Q: The target is a bacterial core-binding (CB) domain-containing protein, with this sequence: MKRFESFLAPLMEEFLTYRESQGYVLKNYKAKLQRFDDYLVENGKDSGLLDSAFFLEMRTNLKMEPVSVNITLSAVRNFFQFLVRRGYYQSNPFEMFHQ

The binder is a nanobody, numbered sequentially along its chain, and starts as: QVQLQESGGGLVQPGGSLRLSCAASGTNAGLDNTGWYRQAPGKERELVASISRRGGTVYAESVEGRFTISRDNVKNTLYLQMNSLKPEDTAMYYCRDFDRNSWGQGTQVTVSS

A model of the two together, with the target as the first chain:
């Protein structure tokens, strides 16, 4: 089974544990977060704050159908919302794109 | 099965430093995705710092710049160097292995004059 490996890996595990405690099925979220984790590793991101420019670039660089890109970004947005609520991240980089 | 044991807590004055250790033992005791949590009386347990399998770190805003998480792959030990300690850092500190969802029993840190 592939594990999360990026600098956010421990927080991704905590987020999935939280969602399971709320009664959500994890499979879809884990798969979407795995794509994000892979992108972080492949692009050499191993620390720091990820800003809106990073995610706009990621949206362009993900090689998948537009609907799949949007679903992946939605999962990542929810993950960062969780991180901000817990005080692990300063602000949600997706906040100004919420529609 | 992995067992985690914290040590290095104690009483220290504001501005002081402590180094916490979390020793992993048992079958397959290697540490990968791990972190430190703390819980003050009457408060929820919170993540203080994490270190990923690849060595990337994340810190809570309240400790950024003052605390440093690290891991020694030879000793299978997780560390937390805590500098510039404040009374608000007073808590029971726990280590966690995220992959095995295992917790240590905790070590008390008390910062008071």
């Amino acid at each position: 089974m592939k594990r999360f490996e990026s600098f956010l890996a421990p927080l991704m595990e905590e987020f999935l544990t939280y969602r399971e405690s709320q009664g959500y099925v994890l499979k879809n979220y884990k798969a979407k977060l795995q794509r994000f984790d892979d992108y972080l590793v492949e692009n050499g991101k191993d620390s720091g704050l990820l800003d809106s420019a990073f995610f706009l670039e990621m949206r362009t660089n993900l090689k998948m159908e537009p609907v799949s890109v949007n679903i992946t970004l939605s999962a990542v947005r929810n993950f960062f919302q969780f991180l901000v609520r817990r005080g692990y991240y300063q602000s949600n980089p997706f906040e100004m794109f919420h529609q | 099965q992995v067992q985690l044991q914290e040590s290095g807590g104690g009483l220290v004055q504001p501005g002081g430093s402590l180094r916490l250790s979390c020793a992993a033992s048992g079958t397959n005791a290697g540490l990968d995705n791990t972190g430190w949590y703390r819980q003050a009386p009457g408060k929820e347990r919170e993540l203080v710092a994490s270190i990923s399998r690849r060595g990337g770190t994340v810190y809570a805003e309240s400790v950024e710049g003052r605390f440093t998480i690290s891991r020694d792959n030879v000793k299978n030990t997780l560390y937390l160097q805590m500098n510039s300690l404040k009374p608000e850092d007073t808590a029971m500190y726990y280590c966690r292995d995220f992959d095995r969802n295992s917790w240590g029993q905790g070590t008390q840190v008390t910062v008071s004059s």

Where do they meet?

A: The site spans the target's R3 to F7 loop, the following helix with P10, L11, E13 and E14, and nearby V41, D46 and Y88 to Q90. All three binder CDRs make contact, as do framework residues Y37, L47 and E61. Every structure and outcome here is a computed prediction, and real binding may differ.

Q: The first variant combines I51L and S52D in CDR2 with F98G in CDR3. I51 grazes target P10, S52 packs against target F7 and P10 and hydrogen-bonds to the S6 backbone, and F98 lies against target P10 and E13. What happens?

A: A large predicted loss, with no reliable placement for the binder. Burying a charge at 52 or removing the side chain at 98 could each be costly.

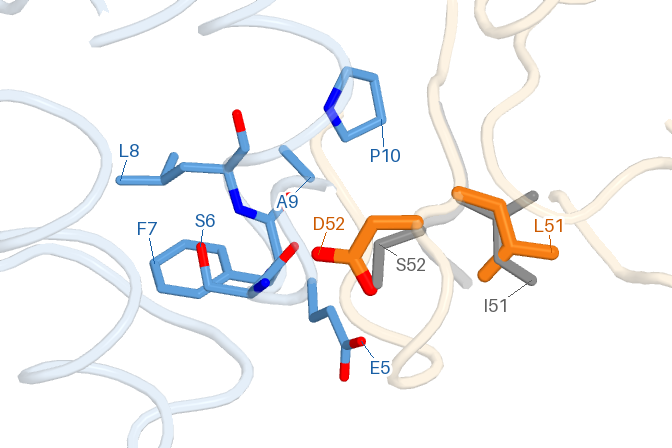
S52D and I51L, overlaid on the earlier pose near target E5 to P10, with old side chains gray, new ones orange and target residues blue. In every panel, a dashed line is a polar contact in that particular model; the description keeps to bonds found in a majority of the models.

Q: What about V58M and D99Q? In CDR2, V58 touches target F7 and L11. In CDR3, D99 forms a salt bridge with target R3 but sits near the like-charged E13.

A: Predicted binding is about unchanged, so the start remains the running best. M58 additionally reaches target L8, Y88 and Y89, while Q99 merely rests against R3. Extra packing may offset the lost salt bridge.

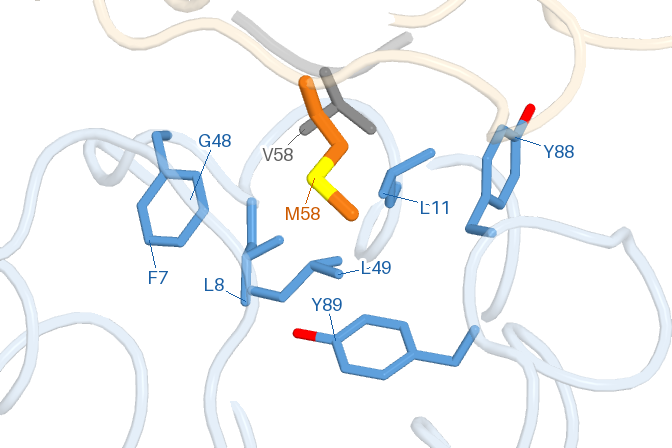
V58M beside target F7, L8, L11, Y88 and Y89.

Q: And V58F with D99T, replacing those same residues?

A: This pair is predicted to improve binding and becomes the running best. F58 packs against target L11 and Y88, T99 hardly makes contact, and binder T57 gains a backbone hydrogen bond with target D46. A rigid ring plausibly suits this hydrophobic patch, though neither edit is isolated.

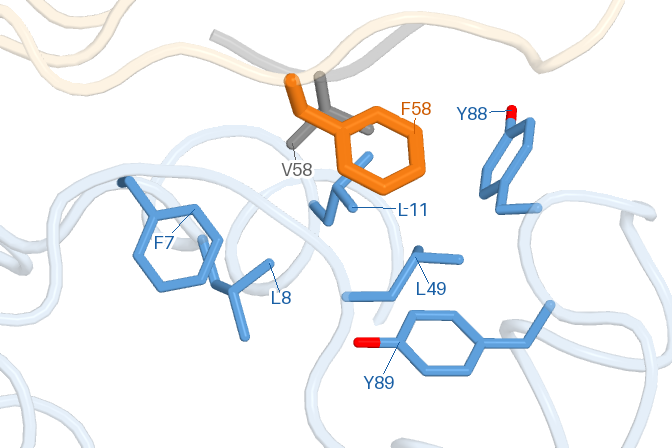
V58F beside target L11, Y88 and Y89.

Q: Next come R53K and G56A in CDR2. R53 now sits near the target's positive R3, and G56 brushes target F7 and D46.

A: They are predicted to impair binding severely, and no dependable pose emerges. Lysine keeps the repulsion, and the loop may need glycine's flexibility, but the cause is uncertain.

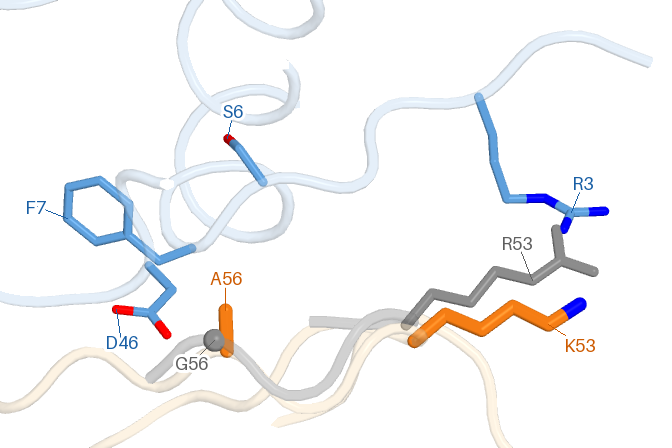
G56A and R53K near target R3, F7 and D46.

Q: How do N33T, I51R and T57S fare? N33, in CDR1, hydrogen-bonds to the target's F4 backbone and touches P10. I51 skims target P10, and T57 has its backbone bond with D46.

A: The result is a predicted loss. S57 keeps its bond, R51 finds no steady partner, and T33 touches target P10 without reaching F4. Threonine may be too short for that bond.

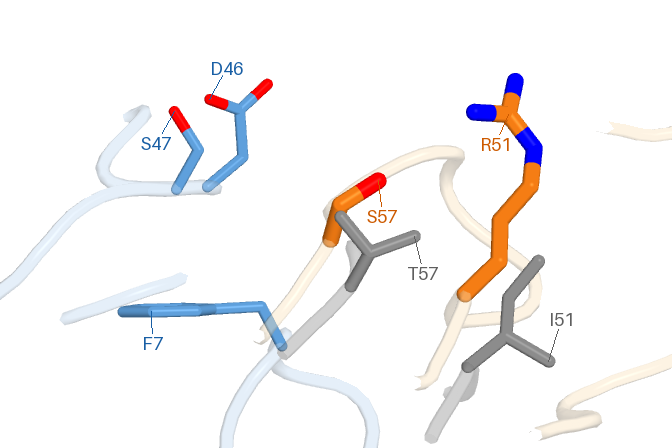
T57S and I51R near target F7, D46 and S47.

Q: What does S52Y do alone? S52 currently hydrogen-bonds to the backbone of target E5 and S6.

A: It brings a large predicted loss, leaving no credible pose. So close to the target's backbone, there is probably no room for a ring.

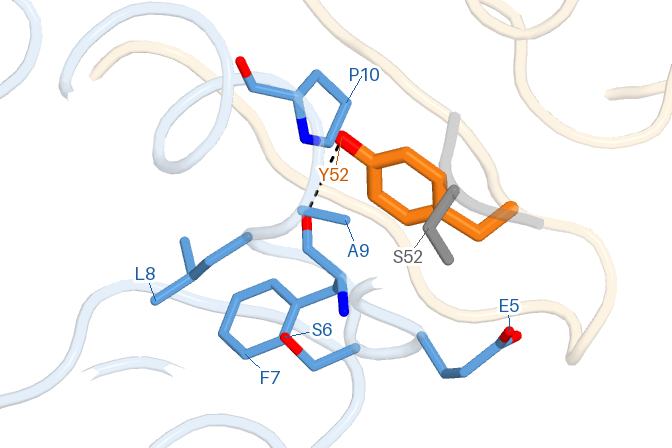
S52Y against target E5 to P10.

Q: What of R54I and F98I? In CDR2, R54 packs against target E5 and V41 and makes a salt bridge with E5. F98 still covers target P10 and E13.

A: No real change is predicted, and neither is kept. I54 preserves the packing, while I98 touches only target P10. The salt bridge looks dispensable.

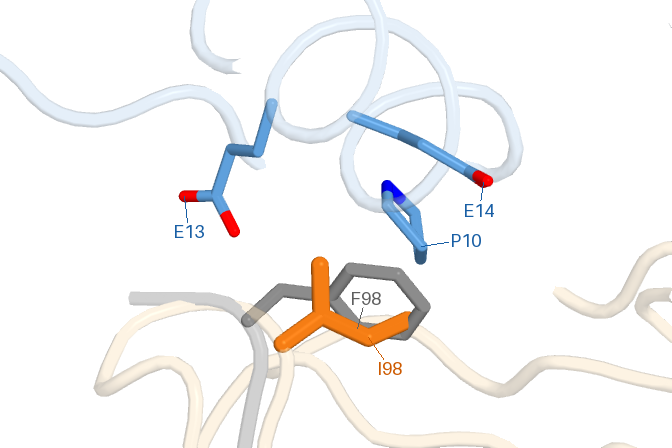
F98I beside target P10, E13 and E14.

Q: Suppose R53D accompanies R54F, replacing the arginines beside target R3 and E5?

A: Predicted binding suffers a large loss, and the pose becomes unreliable. Aspartate might attract target R3, but it could also be repelled by E5, and the ring at 54 may fit poorly.

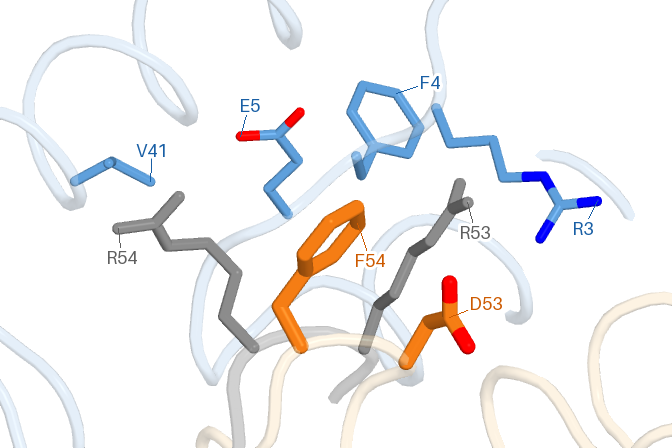
R54F and R53D near target R3, E5 and V41.

Q: And F98L alone, replacing the ring on target P10 and E13?

A: That gives a predicted gain and a new running best. L98 touches target P10, E13 and E14, and binder N33 now reaches target A9. Leucine probably fits the helix surface more closely than the ring does.

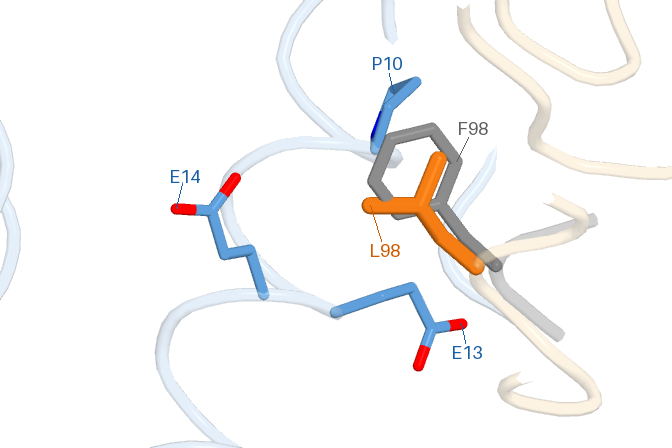
F98L beside target P10, E13 and E14.

Q: The next variant has S50L in CDR2 and N101F in CDR3. S50 rests on target P10, and N101 only grazes target T17.

A: These are predicted to impair binding greatly, with no trustworthy pose. Leucine may crowd the proline, although F101 could contribute.

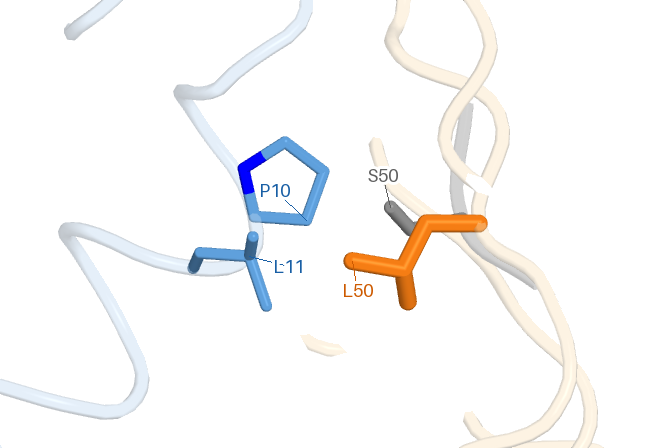
S50L near target P10 and L11.

Q: What if those residues change by S50G and N101D instead?

A: Again the predicted loss is large. G50 scarcely meets target P10, and D101 has no stable contact. Binder N33 loses its packing, and binder Y37 its hydrogen bond to target E14. Position 50 may need a small side chain to support the proline.

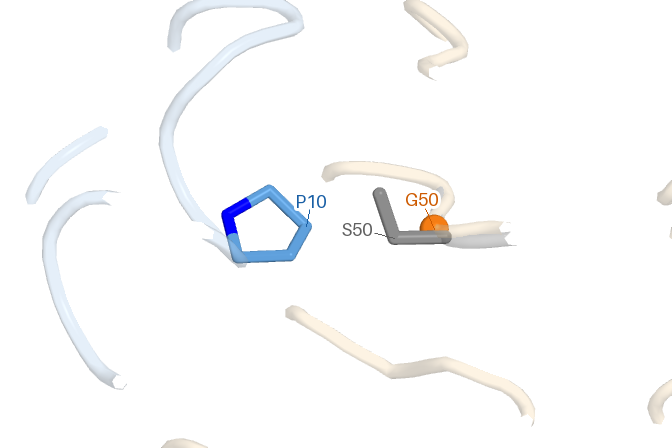
S50G beside target P10.

Q: Consider N33S with L98F. N33 bonds to the target's F4 backbone and touches A9 and P10, while L98 spans target P10, E13 and E14.

A: A large predicted loss follows. S33 loses the bond and most of its packing, and F98 touches only target P10. Restoring phenylalanine undoes an earlier gain, and the short serine likely adds to the cost.

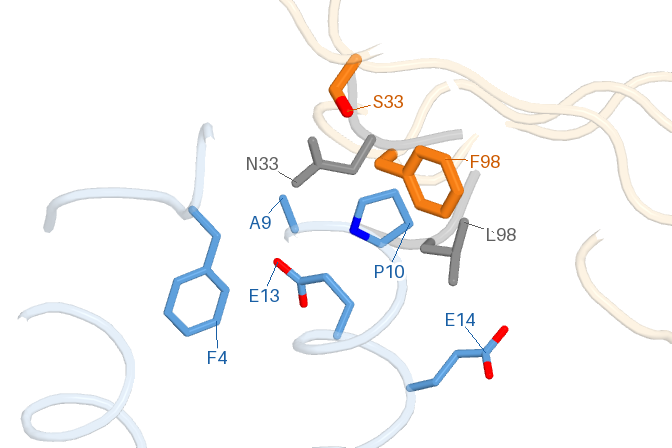
N33S and L98F near target F4, A9, P10, E13 and E14.

Q: What about R54S alone, replacing the arginine on target E5 and V41?

A: Predicted binding holds about level, and the running best keeps R54. S54 hydrogen-bonds to the target's E5 backbone, which may compensate for the missing salt bridge.

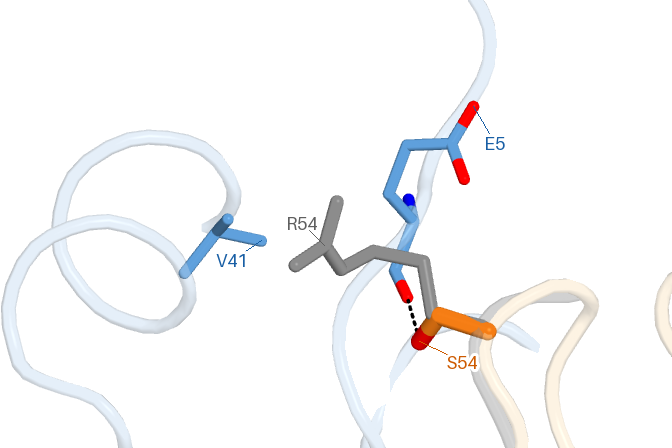
R54S near target E5 and V41.

Q: Now take N33E, F58Y and L98Y. N33 and L98 have the contacts just described, and F58 sits against target L11, Y88 and Y89.

A: The trio is predicted to impair binding heavily. E33 loses the bond to target F4 and brings negative charge near E13, a likely penalty. Y58 trades some packing for a hydrogen bond to the target's Y88 backbone, and Y98 touches only P10.

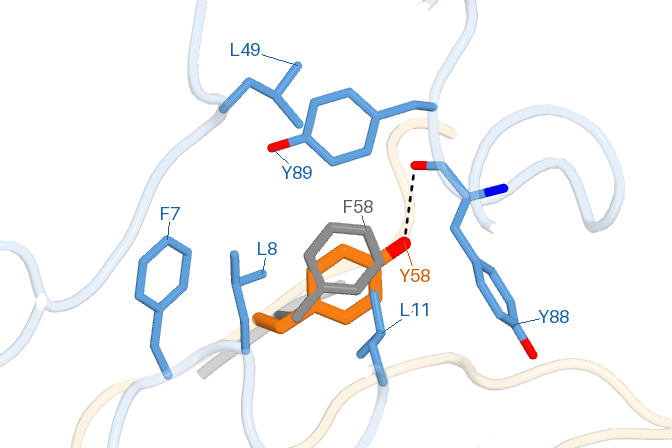
F58Y beside target L11, Y88 and Y89.

Q: How about S52G and R53Q? S52 bonds to the backbone of target E5 and S6 and touches P10. R53 presses against the like-charged target R3.

A: Together they yield a predicted gain and form the new running best. G52 makes little contact, Q53 packs against target E5, and binder R54 gains a backbone hydrogen bond with E5. The loop may settle closer with less bulk and less repulsion.

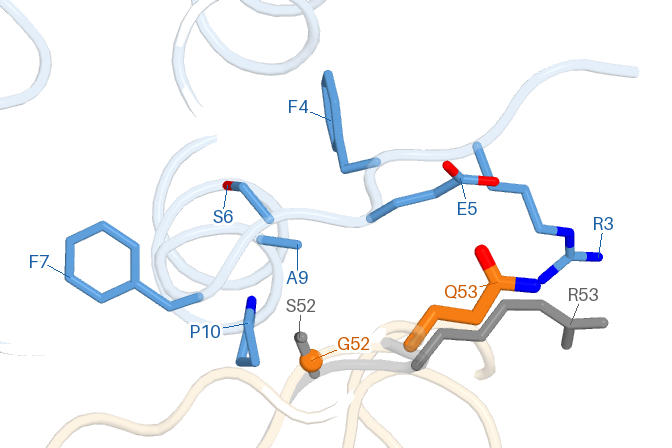
S52G and R53Q along target R3 to F7, A9 and P10.

Q: And T34Y in CDR1, with S50A and L98T? T34 brushes target P10, S50 rests on it, and L98 covers P10, E13 and E14.

A: This variant is predicted to improve binding and is kept. Y34 still makes little contact, and A50 stays on target P10. T98 touches that proline and hydrogen-bonds to target E13, as binder N33 and the T99 backbone now do too. This polar network may explain the gain, but no edit can be credited alone.

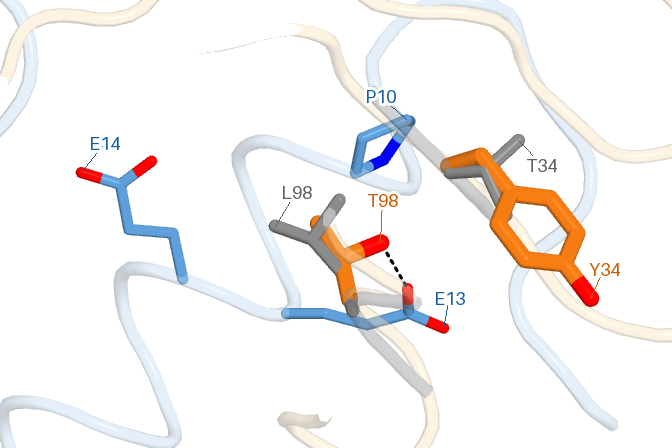
L98T and T34Y near target P10, E13 and E14.

Q: Which design is best overall?

A: That last one, with a confidently modelled interface and a large predicted gain over the start. It carries T34Y, S50A, S52G, R53Q, V58F, F98T and D99T: QVQLQESGGGLVQPGGSLRLSCAASGTNAGLDNYGWYRQAPGKERELVAAIGQRGGTFYAESVEGRFTISRDNVKNTLYLQMNSLKPEDTAMYYCRDTTRNSWGQGTQVTVSS

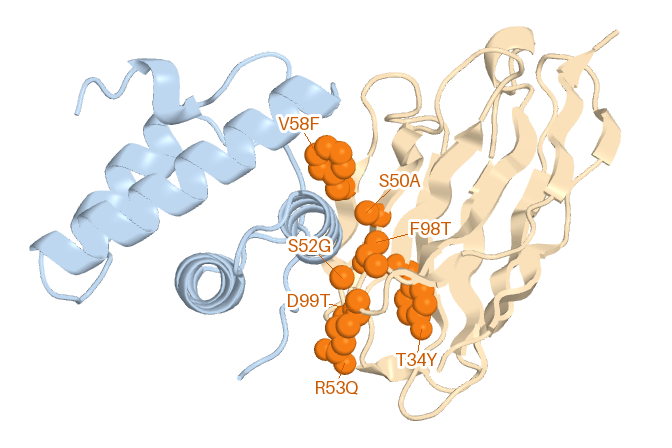
The final complex, with the target pale blue, the binder pale orange and side chains differing from the start as orange spheres.

Q: What does this target want from a binder?

A: The predictions favor a close fit around target P10, with alanine or serine at binder position 50 and glycine or serine at 52. They favor hydrogen-bonding partners for target E13, supplied by N33, T98 and T99, with N33 also holding the target's F4 backbone. Binder F58 and L47 provide hydrophobic cover for target L11 and Y88, and neutral Q53 suits the space between target R3 and E5.

Binder D32 retains its salt bridge to target R3 and Y37 its bond to E14, though neither is varied. Position 54 tolerates arginine, serine or isoleucine.

The predictions most clearly discourage a bulky ring at 52, and prefer leucine to phenylalanine at 98. Replacing N33, placing leucine or glycine at 50, or adding negative charge at 52 or 53 also looks risky, although that evidence comes only from combined edits.